The site on this cyanobacterial 2Fe-2S ferredoxin poses an awkward chemical problem. It is built largely of loops, where cysteine and glycine lie among polar side chains, several arginines and a few hydrophobic groups. A binder must displace water from this surface and make up for the hydrogen bonds lost in doing so. Nothing here rests on measurement: every structure and every effect on binding is predicted.

The target sequence is: MPTQPPRCVLICQHQSCQLQGSSKVLEAFQNLNIEGVTLEASGCLGQCNTGPTVRVIPDEIWYYRVKPEDVPLIVEQHLKQGEPVQDRLNPRIHPRYEYY

The starting design, a helical minibinder of 87 residues, is: SLKELKKRLFRRFNATQNVIDKYVLKNGQMPPELKKDLEDIYDAFIKLVPEPDEDIEENNRKFVDKLTEKQVKKYEKILKRIYRVLQ

The predicted pose of the binder on its target:
Amino acid sequence: MPTQPPRCVLICQHQSCQLQGSSKVLEAFQNLNIEGVTLEASGCLGQCNTGPTVRVIPDEIWYYRVKPEDVPLIVEQHLKQGEPVQDRLNPRIHPRYEYY
Amino acid sequence: SLKELKKRLFRRFNATQNVIDKYVLKNGQMPPELKKDLEDIYDAFIKLVPEPDEDIEENNRKFVDKLTEKQVKKYEKILKRIYRVLQ
Repeated sequence: MPTQPPRCVLICQHQSCQLQGSSKVLEAFQNLNIEGVTLEASGCLGQCNTGPTVRVIPDEIWYYRVKPEDVPLIVEQHLKQGEPVQDRLNPRIHPRYEYY
Repeated sequence: SLKELKKRLFRRFNATQNVIDKYVLKNGQMPPELKKDLEDIYDAFIKLVPEPDEDIEENNRKFVDKLTEKQVKKYEKILKRIYRVLQ
């Protein structure tokens, strides 16, 4: 039976993201026990002018302006059910032009 | 003129952000040697545009518009360095 690689959630802890509250975002993920998911503090992901930044690999989904209250939705909808939270996607990385 | 300096900085900021995006998507994160440069410009951005909205280009314009001439010259040097390191 094939083994899937673990999904990794990177939470930017660069100073500029921390000024925007990314340590609380990291804590919110850590307080949830998420099977098959590794949580990592990352260095600068180049998006800290619109932080806090969260990157999910291997999915390559980037969230921006993430607040601790966004974390339960990301966990339940994206990490458990596979559906990225569309209105939190970073619009520079994920342009919003679906359906036309 | 200051207006022309700001126009040039705005274009450089946008160009450098594109290179940053490509670099991080390929390499995972920004190089550690750029840590201070990124802090300097991002901390200034957060101070001057504290509630950025979804229109990224407008946020960048607001940032540049609020800069003094001294800051424009400073951030042009920082952006040139970032661009060069990431090539």

Each variant is made from the best design so far, called the template, and is compared with it. All mutations are in the binder.

The first variant combines D21E in helix 1 with Y42L in helix 2. D21 forms a hydrogen bond with target Q47 and a salt bridge with target R92, while Y42 lies against target G46, C48 and N49 and hydrogen-bonds to the G46 backbone. This binder is predicted to engage the target less tightly than the template does. E21 keeps the salt bridge and L42 meets target S16, C48 and N49, but both hydrogen bonds disappear. Either the longer acid or the missing ring could be responsible.

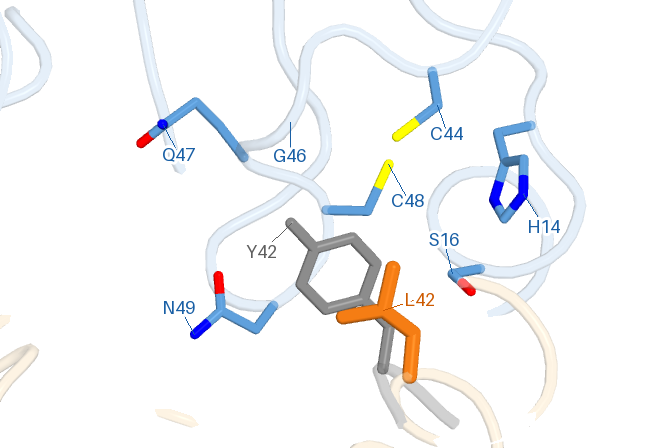
Y42L near target G46, C48 and N49, with the old side chain gray, the new one orange and target residues blue. In every panel, a dashed line is a polar contact in that particular model; the discussion ignores those that don't recur across predictions.

Y42W replaces the same tyrosine, with its bond to the target G46 backbone, by a larger aromatic residue. The prediction classes it as roughly affinity-neutral, and the template stays. W42 rests against target S16, C48 and N49 without bonding to G46. This suggests that a broad ring can make up for the missing hydrogen bond.

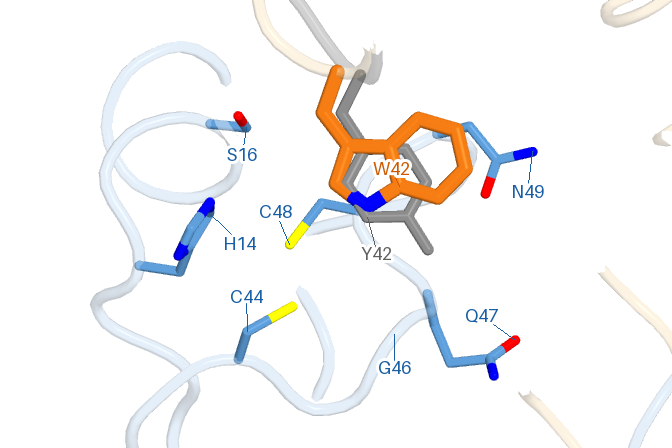
Y42W beside target S16, G46, C48 and N49.

Next, Y42Q exchanges the ring over target G46, C48 and N49 for an amide, and P52Y changes a loop proline whose backbone bonds to target R65. For this pair, the model expects binding to fall. Y52 keeps the backbone bond and touches target T50. Q42 bonds to target S16 but leaves G46 and N49. Lost ring surface and a looser loop are both plausible causes.

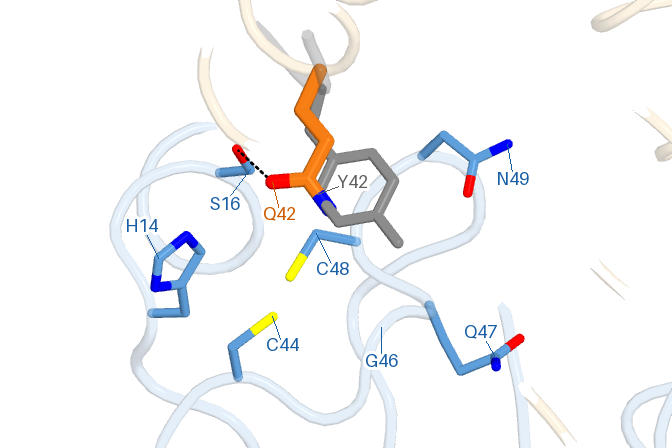
Y42Q with target S16, G46, C48 and N49.

V24F enlarges a helix 1 valine that sits against target L45 and W62, and F45Y adds a hydroxyl to a helix 2 ring touching target N49. Placed in the template, the pair seems strongly unfavorable to predicted binding. The model cannot place this binder reliably, so there are no new contacts to interpret. Crowding is possible, since both side chains grow, but neither can be singled out.

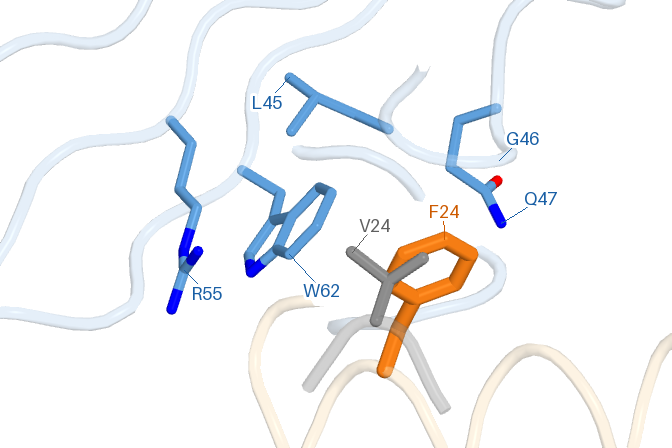
V24F near target L45, R55 and W62.

I46S puts a small polar residue in place of a helix 2 isoleucine that contacts target S16 and Q20. The resulting binder is modelled as holding the target less tightly than the template. The serine reaches only S16, and helix 1 also loses contacts, between binder V24 and target L45 and between binder L25 and target E60 and W62. The isoleucine's bulk may help seat the binder as a whole.

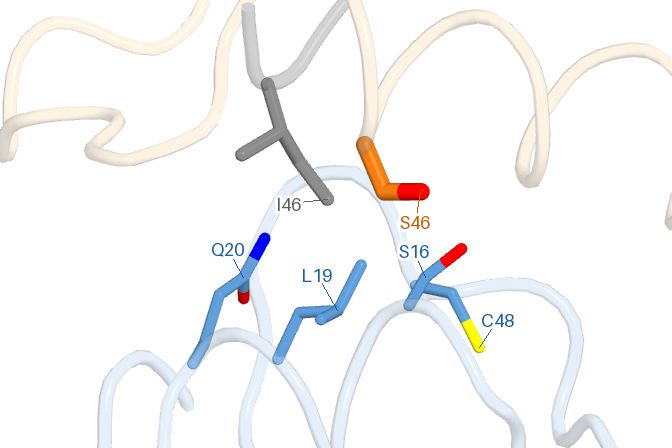
I46S facing target S16, L19 and Q20.

Q29E alters a loop residue that bonds to the backbone of target G43, and K35S shortens a helix 2 lysine that only grazes target H14. This mutant is classed as affinity-enhancing in the prediction and becomes the template. E29 keeps the bond and fits more closely against G43, S35 meets target C44, and binder E39 gains a hydrogen bond to target Q15. A closer fit along this target loop may explain the gain, though neither mutation is tested alone.

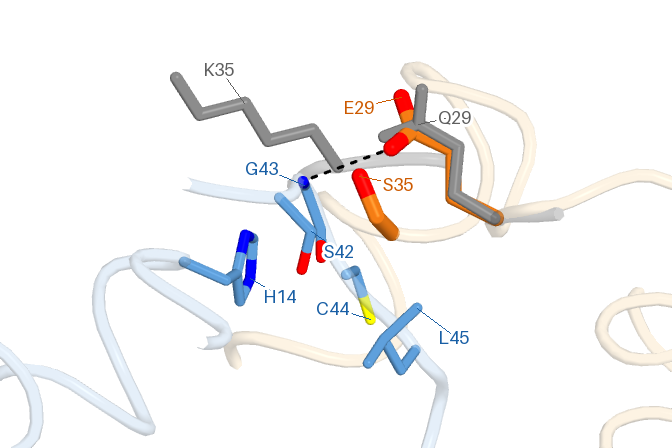
Q29E and K35S near target H14, G43 and C44.

Y42Q now appears alone, removing a ring that in this template covers target S16, G46, C48 and N49. The model expects binding to fall. Glutamine again bonds to S16 and touches C48 while giving up G46 and N49. A new polar bond apparently does not repay the loss of the aromatic surface.

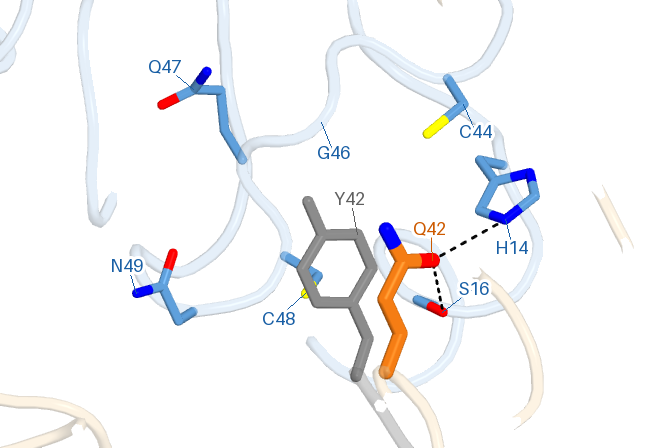
Y42Q among target S16, G46, C48 and N49.

L38P introduces proline into helix 2, where the leucine makes only marginal contact with target C44. In the model it seems highly unfavorable to binding, and no dependable bound arrangement emerges. Proline lacks the backbone hydrogen that a helix needs, so a distorted helix is a likelier cause than the loss of so slight a contact.

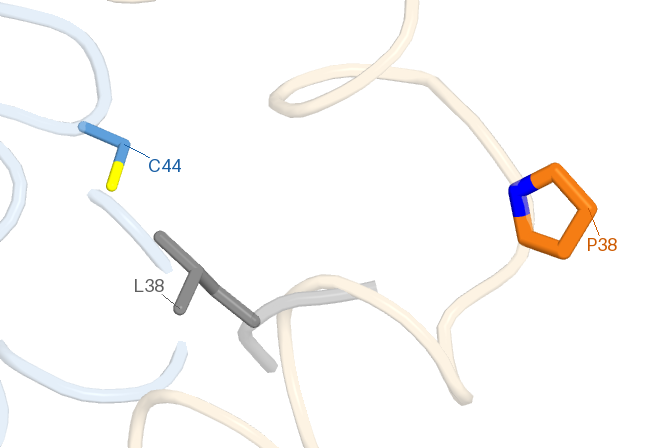
L38P near target C44, with the variant laid onto the earlier design's pose.

I20H places an imidazole in helix 1, where isoleucine just brushes target G46. This binder is predicted to engage the target about as tightly as the template does, and it is not kept. H20 settles against G46, but binder Q17 loses its bond to that residue's backbone and binder V24 leaves target L45. The gains and losses appear to cancel.

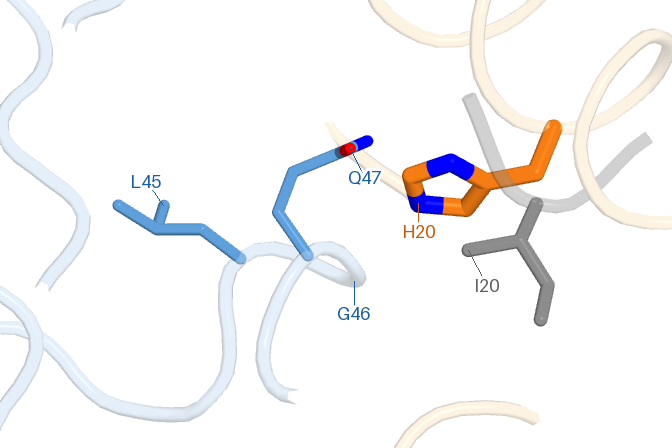
I20H alongside target L45, G46 and Q47.

F45D and I46L change neighbors in helix 2, the first touching target N49 and the second target S16, L19 and Q20. The computed classification is affinity-reducing. D45 gains a hydrogen bond to N49 as binder N60 loses one, and L46 contacts Q20 and N49 but no longer S16 or L19. The cost could come from removing the ring, from changing the branching at position 46, or from both.

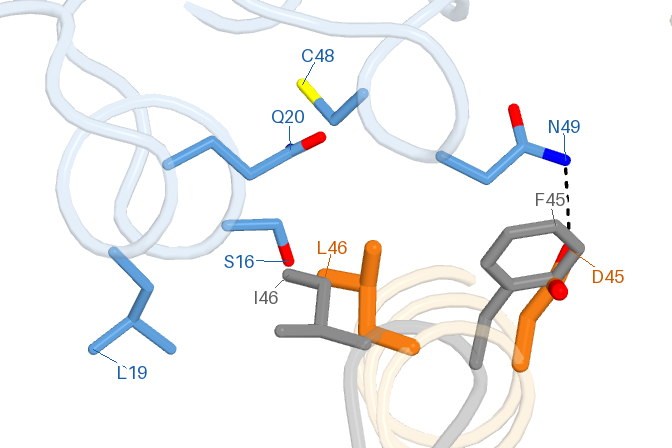
I46L and F45D with target S16, L19, Q20 and N49.

Y42I substitutes a branched aliphatic side chain for the tyrosine spanning target S16, G46, C48 and N49. Binding is expected to fall. Isoleucine retains S16, C48 and N49 but loses G46, hydrogen bond included. Tryptophan touches those same residues without a predicted penalty, so the size and flatness of a ring probably matter beyond hydrophobicity alone.

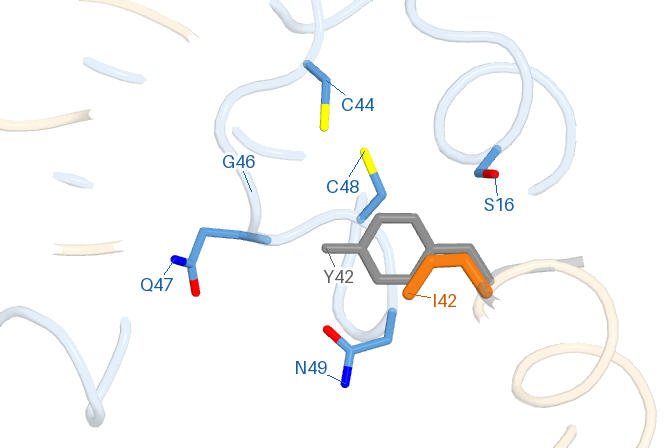
Y42I next to target S16, G46, C48 and N49.

D53K reverses the charge of a loop residue in faint contact with target R65. It seems strongly favorable to predicted binding, and this variant becomes the template. K53 itself only skims target Y64, but binder P52 now lies against target T50 and R65, and binder I46 reaches target N49, while a few other contacts are lost. The loop may settle differently, although the contacts do not explain a gain this large.

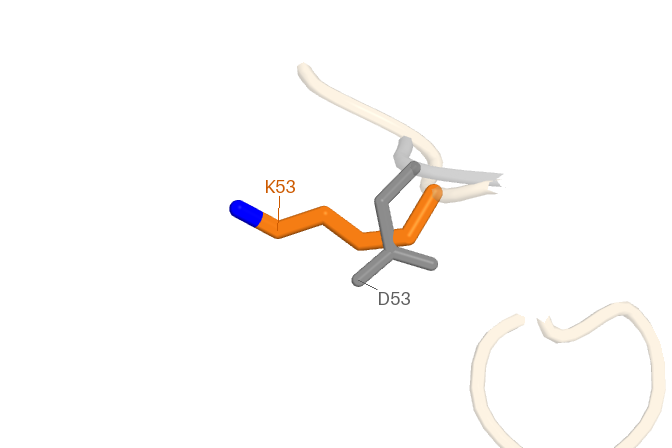
D53K, with the old binder laid onto the new pose and no target residue close enough to draw.

D21N removes the charge from the helix 1 aspartate that bonds to target Q47 and pairs with target R92. The binder bearing it is predicted to grip less tightly than the template. N21 preserves the Q47 bond and touches target I93, but the salt bridge is gone. Because the two side chains are so alike in shape, the negative charge is the likely missing contribution.

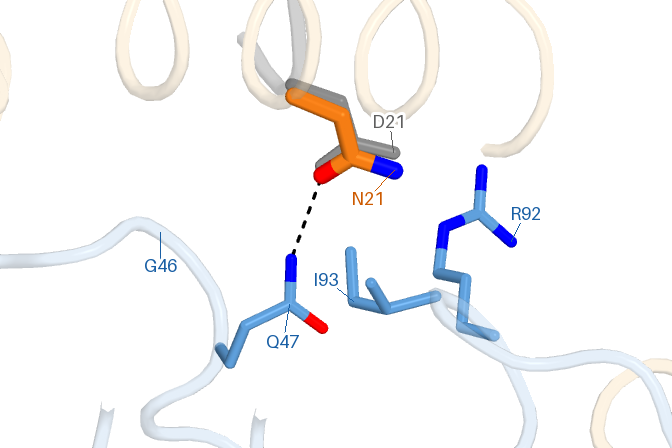
D21N near target Q47, R92 and I93.

D40I makes a helix 2 position hydrophobic where the aspartate has no persistent contact with the target. The prediction classes it as affinity-enhancing, and it joins the template. I40 has no lasting contact either, but binder S35 trades its contact with target C44 for a hydrogen bond to target H14, and binder I20 and L38 close onto target G46 and C44, respectively. The effect looks indirect, perhaps because isoleucine suits a helix better than aspartate does.

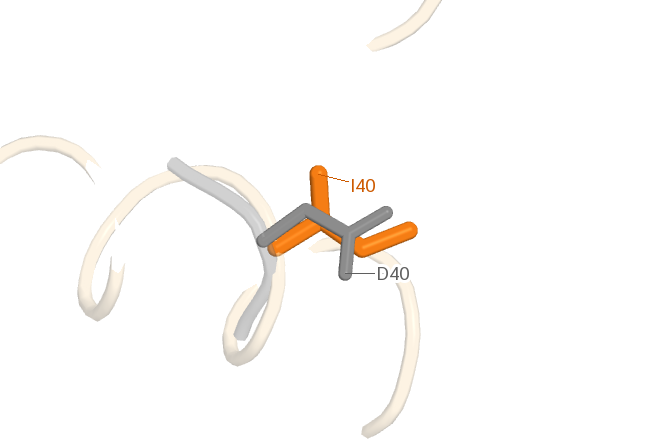
D40I, with no target residue near enough to be shown.

E39Q neutralizes a glutamate resting against target Q15, and F45M replaces the ring at target N49 with a flexible chain. For these two helix 2 mutations, the model expects binding to fall sharply. Q39 bonds to Q15 and M45 still touches N49, but binder S35 loses its bond to target H14, and binder L38 and I46 part from target C44 and N49, respectively. Helix 2 may sit less well, though these shifts hardly account for the size of the drop or identify which mutation causes it.

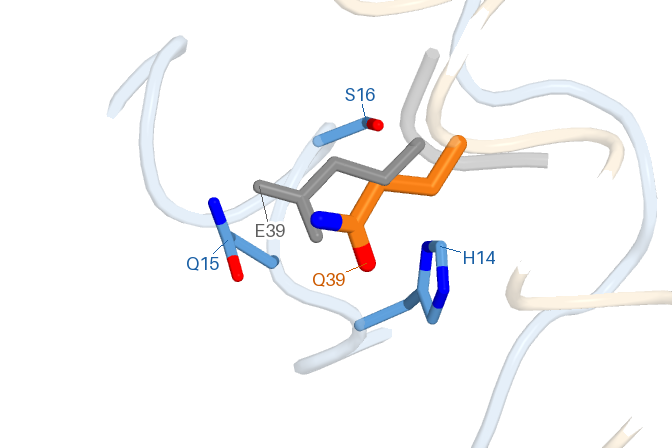
E39Q beside target H14, Q15 and S16.

Y42S keeps a hydroxyl but removes the ring that covers target G46, C48 and N49. In the template it seems very unfavorable to modelled binding. Serine still touches C48 and N49 but makes no bond to the G46 backbone, and binder I46 loses target S16. As the smallest residue tried here, it probably leaves the most space unfilled.

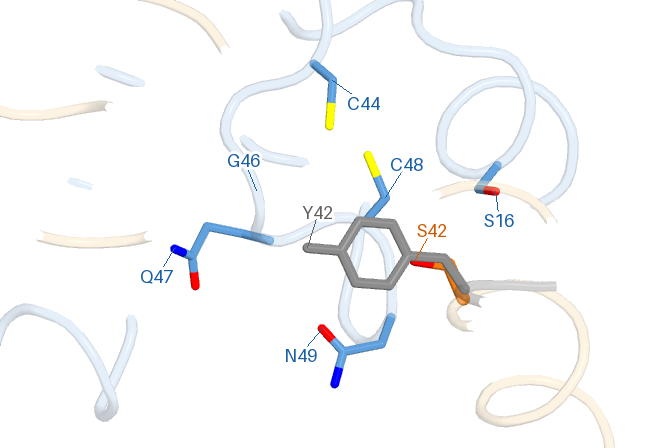
Y42S with target S16, G46, C48 and N49.

The best design carries Q29E, K35S, D40I and D53K, and is predicted to bind far better than the starting design. Its sequence is: SLKELKKRLFRRFNATQNVIDKYVLKNGEMPPELSKDLEIIYDAFIKLVPEPKEDIEENNRKFVDKLTEKQVKKYEKILKRIYRVLQ

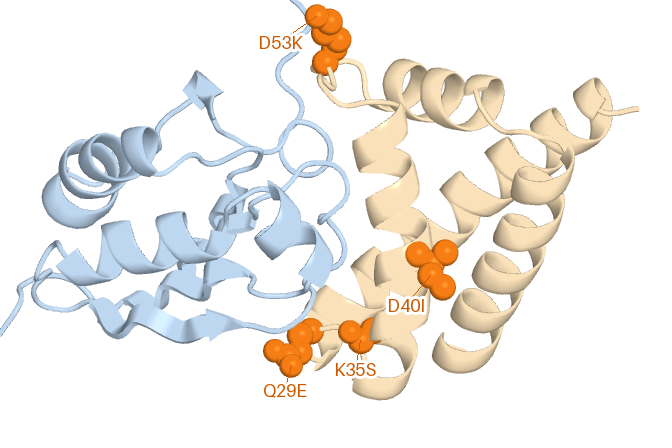
The whole final complex, with the target pale blue, the binder pale orange and the side chains that differ from the start as orange spheres.

The predictions favor a large aromatic residue at binder position 42, lying over target C48 and N49. Tyrosine and tryptophan serve about equally, whereas isoleucine, glutamine and especially serine fall short. They also favor aspartate at position 21, which engages both target Q47 and R92, and the bulk of isoleucine at position 46 against target S16, L19 and Q20. In the confidently modelled final interface, binder Q17, E29 and M30 hydrogen-bond to the target backbone at G46, G43 and C44, respectively, and binder E51 and E54 pair with target R65 and R96.

Glutamate at 29 and serine at 35 are favored as a pair. Keeping binder V24, E39, F45 and P52 is prudent, though the evidence comes only from double mutants. Positions with little direct contact also deserve attention, since lysine at 53 and isoleucine at 40 each improve predicted binding. The predictions argue against proline within helix 2, against neutralizing position 21, and against giving up a well-seated ring for one extra hydrogen bond.